Shaping a helical minibinder against a Bacteroidales Rieske protein

A leucine on a surface loop stands out at this site on a Rieske domain-containing protein from Bacteroidales. Both helices of the 63-residue starting minibinder close around it. Nothing here has been measured: all structures and outcomes are computed predictions.

Target sequence: MRKPKINLLICNLFNFVSLKIYMKTKQYIPKLGLFFLIFIIPGVESCKDNNKDYVPYVPVNLVLDLQTDLSYLGVGETAIITPNEYGFGVLHFASPKYPEITLGQEVYGNGLIVYRFDINEFVTYDITCTFNATTDYCALDMDDTWLIPKCPCCQSEFNILLEASPVSGPAALPLKAYTTFIRNNQLYIKN

Starting binder: QNFASLLSPEQREEWAEVLQELTAELREFMADYKRTGDREALRRFKREQRREYREAKAALLAA

This is the structural model for those sequences.
Amino acid sequence: MRKPKINLLICNLFNFVSLKIYMKTKQYIPKLGLFFLIFIIPGVESCKDNNKDYVPYVPVNLVLDLQTDLSYLGVGETAIITPNEYGFGVLHFASPKYPEITLGQEVYGNGLIVYRFDINEFVTYDITCTFNATTDYCALDMDDTWLIPKCPCCQSEFNILLEASPVSGPAALPLKAYTTFIRNNQLYIKN
Amino acid sequence: QNFASLLSPEQREEWAEVLQELTAELREFMADYKRTGDREALRRFKREQRREYREAKAALLAA
């Protein structure tokens, strides 16, 4: 049985497929200070391959008041935070009886899923599907439980209770998580 | 690094079955919860599902 240590050797010198690409570019020979055939070709260019499933970076830096901003978010429930047309975050709660709350803070990208799994314990995920995230950049739709969001683009489903693991469809990665903690009765969400 | 990347192909299949089973239980529970609103039952269900999830992960890593 083999479990590759991806973080150790794959990015260095593992991929030899790039040899054919270098044969096409050999017309520019004077700058060959490197031996591209075996040692570095797959490592250099393959290690620079972006994983298409990784959700792109956006700034995340929110401070939410537990008693006002999050007053409608109960234990065992999720809320979502999406940018409005001006780029400010808008909190949406699972029950339609609760009002939306517009934040005075900017939210970038597709937005966030905030899960309150205990009275003082929260986790936060990016609402972006992890299948072809760099190209499709598809925001998830919350299902009727608000615990199993589904991608309208590829039909992947994610179970929030299971660390946002993919449970159906083509996605292979859990949702991107953000640092989330409580200090002085406020919830901090940041990267 | 996601957990599935640490598993063999056979273990990934087993892991997928665990995730599917736990999710089916969540769907069944939530169908009843919509009727009852029993928050204590919800808290107990979540705690049990997290426990089962962690135990399944640990069992796969120990194999």
């Amino acid at each position: 049985m083999r479990k590759p240590k991806i973080n150790l050797l794959i990015c260095n010198l593992f991929n030899f497929v790039s040899l054919k690409i270098y044969m096409k570019t050999k017309q520019y020979i004077p700058k060959l200070g490197l031996f591209f055939l075996i040692f570095i070709i797959p490592g250099v260019e393959s290690c620079k391959d972006n994983n298409k499933d990784y959700v792109p970076y956006v700034p995340v830096n929110l401070v939410l008041d537990l008693q006002t901003d999050l007053s409608y978010l109960g234990v065992g429930e999720t809320a979502i935070i999406t940018p409005n047309e001006y780029g400010f975050g808008v909190l949406h709660f699972a029950s339609p009886k609760y009002p939306e709350i517009t934040l005075g803070q900017e939210v970038y990208g597709n937005g966030l899923i905030v899960y309150r799994f205990d009275i003082n314990e929260f986790v936060t995920y990016d609402i972006t599907c992890t299948f072809n995230a760099t190209t499709d950049y598809c925001a998830l739709d919350m299902d009727d439980t608000w615990l199993i969001p589904k991608c309208p683009c590829c039909q992947s489903e994610f179970n929030i209770l299971l660390e946002a693991s993919p449970v159906s469809g083509p996605a292979a990665l859990p949702l991107k998580a953000y640092t989330t903690f409580i200090r002085n009765n406020q919830l901090y969400i940041k990267n | 690094q996601n957990f599935a990347s640490l598993l063999s192909p056979e273990q990934r299949e087993e892991w997928a079955e665990v995730l599917q089973e736990l999710t089916a239980e969540l769907r069944e529970f939530m169908a009843d919860y919509k009727r009852t609103g029993d928050r204590e039952a919800l808290r107990r269900f979540k705690r049990e599902q997290r426990r089962e999830y962690r135990e399944a992960k640990a069992a796969l890593l120990a194999a």

That leucine is the target's L162, met by the binder's L19 and L22 from helix 1 and Q49 and Y53 from helix 2. Throughout, positions up to 63 are the binder's and higher numbers are the target's. Each candidate is made from, and compared with, the best design so far.

The first candidate carries N2Y, and predicted affinity holds level. The asparagine, in the binder's opening loop, rests against the target's L173. Tyrosine reaches P174 too, but the added contact brings no evident benefit and is not kept.

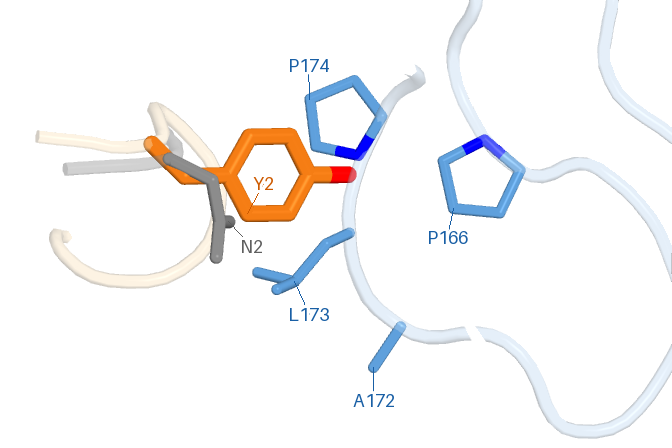
N2Y beside the target's P166, A172, L173 and P174, with the old side chain gray, the new one orange and target residues blue. Here and below, any dashes link polar atoms that lie close in one sampled model; a bond that most other predictions lack is treated as absent in the text.

Pairing N2Y with R27N makes predicted affinity fall sharply. Y2 again touches L173 and P174. On helix 1, R27 lies against the target's I148 and forms a salt bridge with E157, whereas asparagine only grazes I148. The binder shifts, R50 pairs with E121, and Y53 loses its hydrogen bond to the L162 backbone. Since N2Y alone is neutral, suspicion falls on R27N or the combination. Asparagine's poor fit in helices may matter more than the lost bridge.

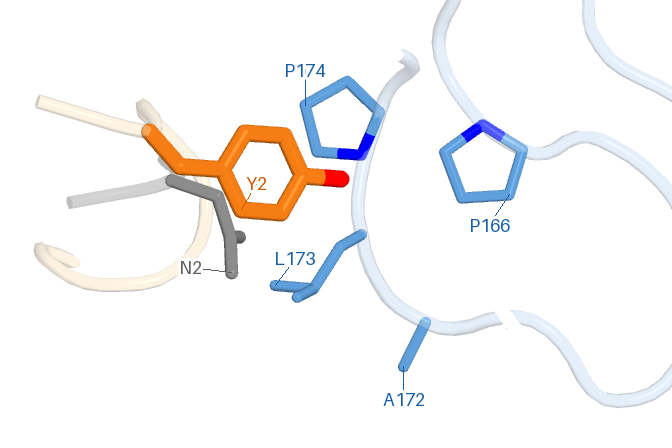
The N2Y mutation of this pair, with the target's P166, A172, L173 and P174.

With L26Y, the candidate is expected to be a much weaker binder. L26, on helix 1, sits in the target's hydrophobic patch of L147, I148 and L161. Tyrosine keeps those neighbors and hydrogen-bonds to T145, but the binder moves, and N2, K46 and Q49 come away from L173, G76 and L162, respectively. The ring is probably too bulky here.

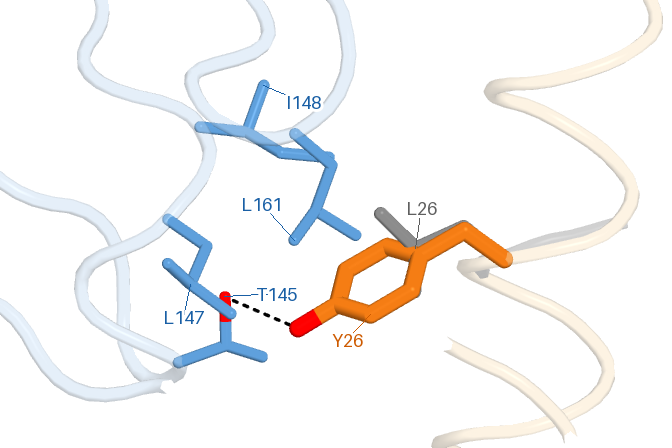
L26Y with the target's T145, L147, I148 and L161, the old binder overlaid on the new pose.

K57P is inferior by the score. The helix 2 lysine forms a salt bridge with the target's E163, while proline makes no lasting contact. L19 trades S165 for V167, and N2 and Q49 lose their partners. Proline disrupts helices, so the cost may come from the backbone as well as the missing charge.

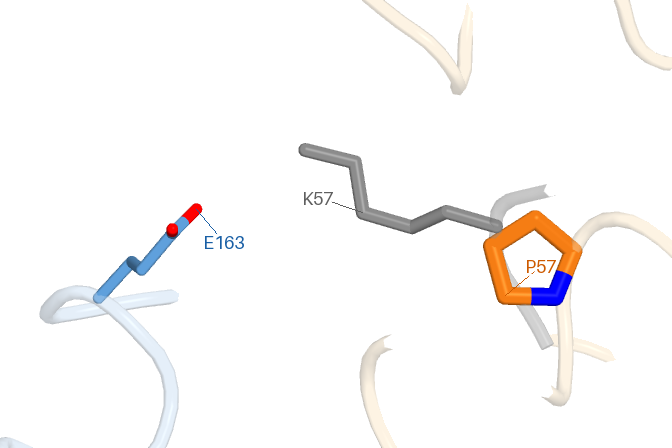
K57P and the target's E163.

R39I leaves predicted affinity about where it is. This helix 2 arginine only brushes the target's V75 and E77, and isoleucine has no steady partner, so there seems to be little to lose.

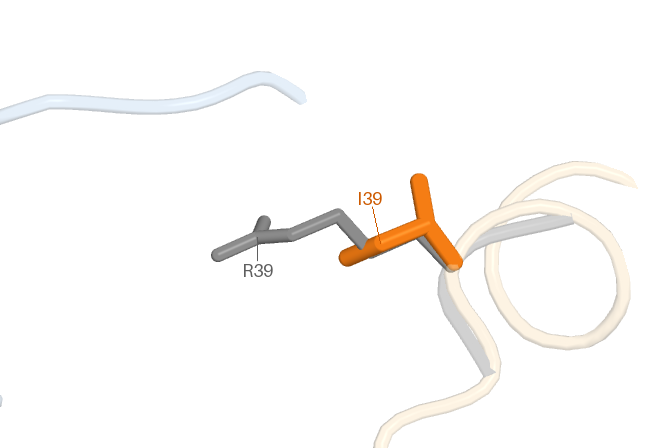
R39I, the old binder overlaid on the new pose, with no target residue near enough to draw.

One turn along, L42R makes predicted affinity rise. Leucine has no stable contact with the target. Arginine lies against E77, forms a salt bridge with it and hydrogen-bonds to the V75 backbone. The binder also resettles, pairing R50 with E121. A long, positive side chain plausibly suits this acidic edge, and the candidate becomes the best design so far.

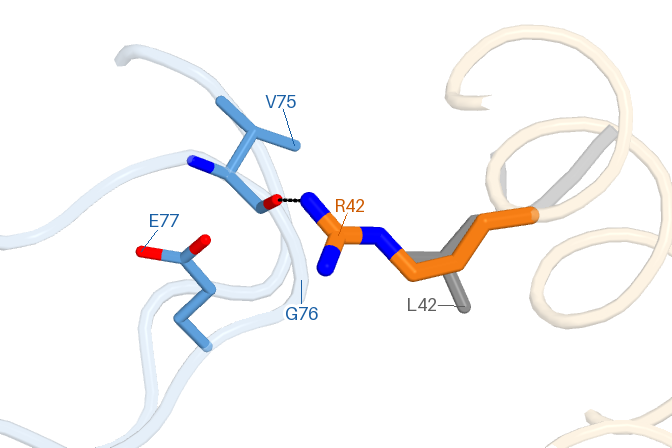
L42R with the target's V75, G76 and E77.

On that background, R50M scores about the same. The helix 2 arginine rests on the target's F117 and pairs with E121; methionine merely skims L161 and E163. The binder shifts and L19 leaves L162. The contacts do not explain why these losses cost so little.

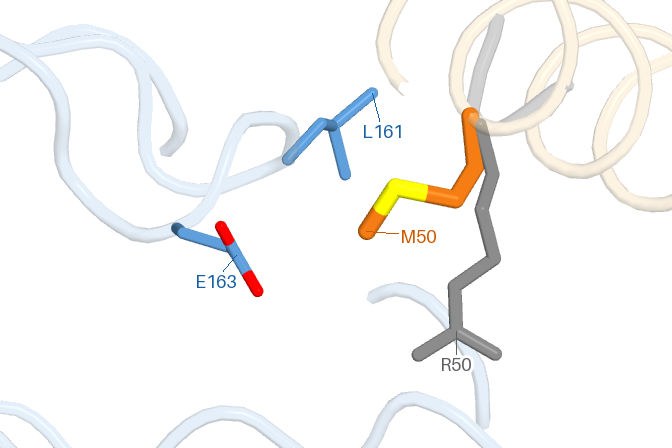
R50M with the target's L161 and E163, the old binder overlaid on the new pose.

Predicted affinity is also steady with R27Q. Glutamine stays against the target's I148 but gives up the E157 salt bridge, and T23 slips off V167 as the binder moves. The bridge therefore looks dispensable, at least with R42 present.

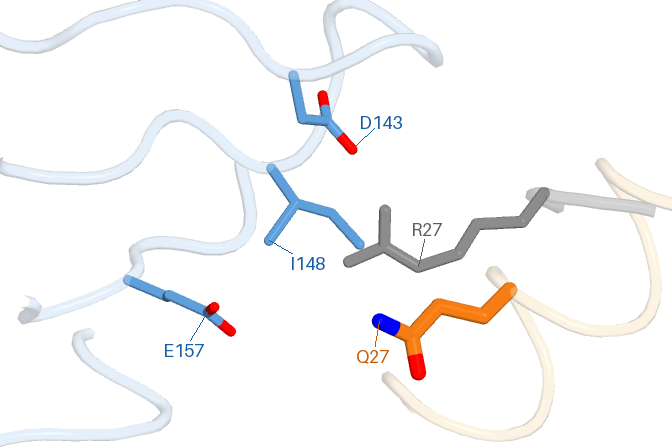
R27Q with the target's D143, I148 and E157.

K46R and Q49I together, both on helix 2, give a candidate that is superior by the score. Like the lysine, R46 touches the target's G76 and hydrogen-bonds to the F117 backbone, but it also packs against F117. Q49 is by now only loosely touching N159, L161 and L162, whereas isoleucine settles onto both leucines. The binder shifts and T23 leaves I148. Closer hydrophobic packing is a likely reason for the gain, though neither mutation is tested alone. Both join R42 in the best design so far.

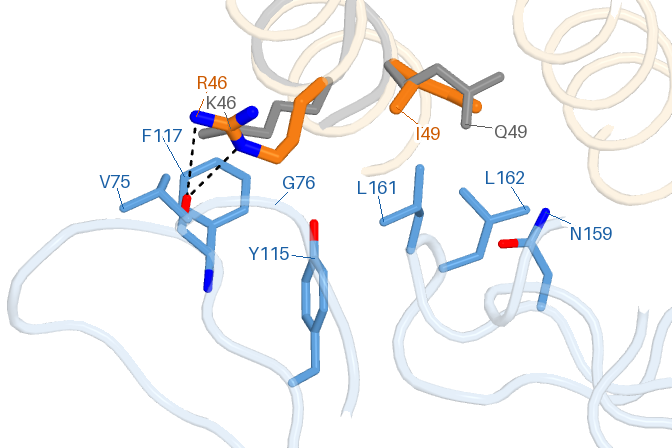
K46R and Q49I with the target's V75, G76, Y115, F117, N159, L161 and L162.

Tried on this new background, N2Y is expected to bind about as well. The binder shifts, and where asparagine touches the target's L173, tyrosine holds no steady contact. This loop appears to contribute little.

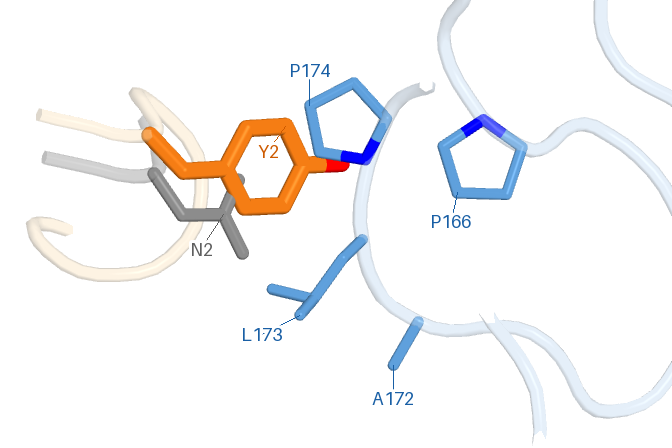
N2Y on the updated binder, with the target's P166, A172, L173 and P174.

R47A makes no real difference to predicted affinity. The helix 2 arginine now pairs with the target's D118, while alanine just grazes F117 in a shifted pose. Salt bridges exposed to water often add little, which may be the case here.

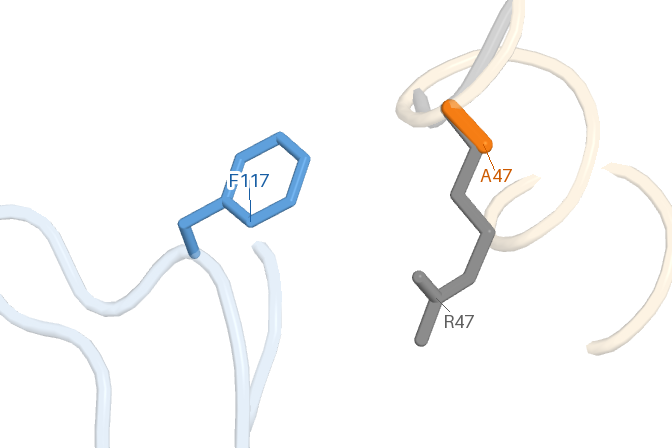
R47A with the target's F117, the old binder overlaid on the new pose.

Combining N2L with R47Y is a draw by the score. The binder moves, and L2 loses the contact with the target's L173. Y47 exchanges the D118 salt bridge for a hydrogen bond and leans on F117. Both positions seem permissive, although opposing effects could cancel.

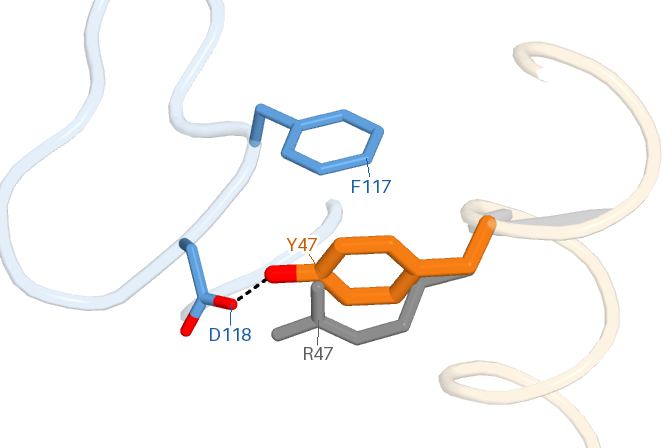
R47Y with the target's F117 and D118, the old binder overlaid on the new pose.

R27S leaves predicted affinity essentially unchanged. Serine loses the bridge to the target's E157 and scarcely reaches I148, much as asparagine does. Serine is no strong helix former either, so the earlier drop remains unexplained by these contacts. It may depend on the accompanying N2Y or on the older background.

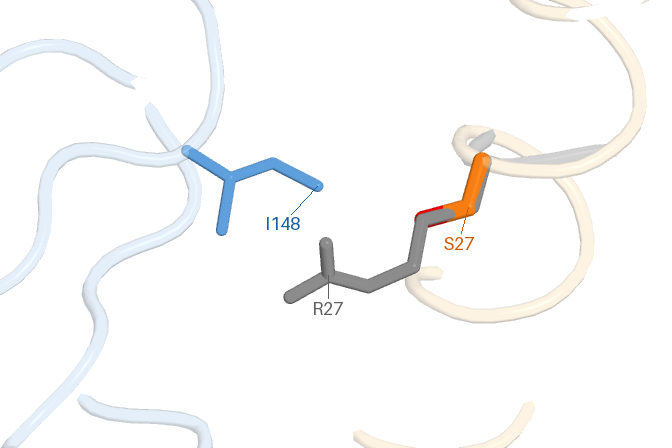
R27S with the target's I148, the old binder overlaid on the new pose.

The M30L candidate is expected to be neither a stronger nor a weaker binder. On helix 1, leucine covers the target's T145 and L147 as methionine does, suggesting that either nonpolar side chain serves. R42 loses its bridge to E77 without evident cost.

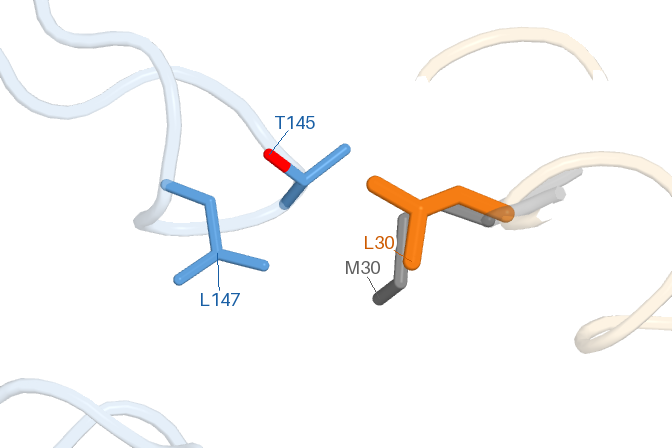
M30L with the target's T145 and L147.

Y53F comes out even by the score. Removing the hydroxyl from this helix 2 residue removes hydrogen bonds to the target's E163 and the L162 backbone, and the binder shifts. The ring still lies against both residues and is probably the useful part.

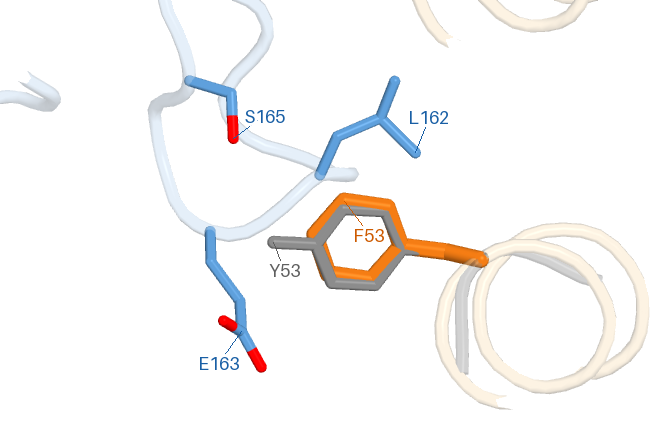
Y53F with the target's L162, E163 and S165, the old binder overlaid on the new pose.

With L26A, predicted affinity barely moves. Alanine gives up the packing on the target's L147, I148 and L161, only brushing N159 and L161. Meanwhile R42 trades V75 and E77 for the G76 backbone, and R46 leaves G76 for V75 and a salt bridge with D118. These rearrangements may compensate. Position 26 seems to tolerate shrinking better than enlargement, though the two are tested on different backgrounds.

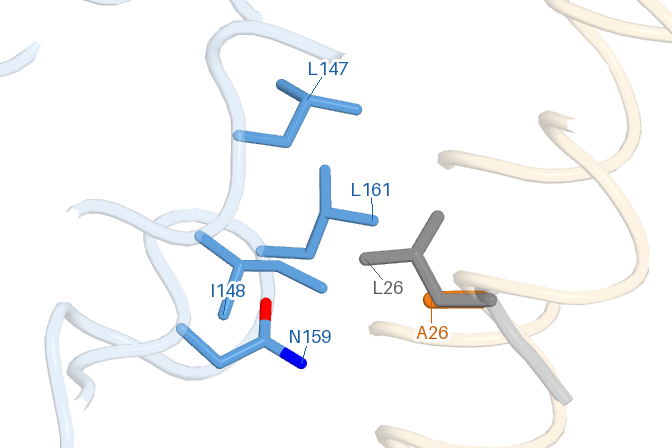
L26A with the target's L147, I148, N159 and L161.

The best design overall carries L42R, K46R and Q49I. It is expected to be a much stronger binder than the starting design, and its interface is predicted with confidence.

Final binder: QNFASLLSPEQREEWAEVLQELTAELREFMADYKRTGDREARRRFRREIRREYREAKAALLAA

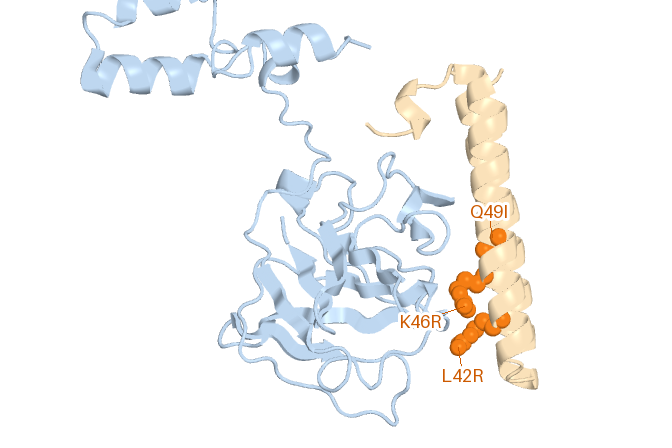
The final complex, target pale blue and binder pale orange, with side chains that differ from the start as orange spheres.

For this target, the predictions favor nonpolar cover around its L161 and L162, supplied by the binder's L19, L22, L26, I49 and an aromatic ring at 53, with methionine or leucine at 30 over L147. Along helix 2, they favor arginine at 42, facing the target's V75 and E77, and arginine at 46, against G76 and F117, paired with isoleucine at 49. K57 is worth keeping opposite E163. Binder positions 2, 39, 47 and 50 accept the substitutions tried, and 27 accepts glutamine or serine, so not every modelled salt bridge needs preserving. The predictions argue against a bulky ring at 26, proline at 57, and asparagine at 27, at least alongside N2Y.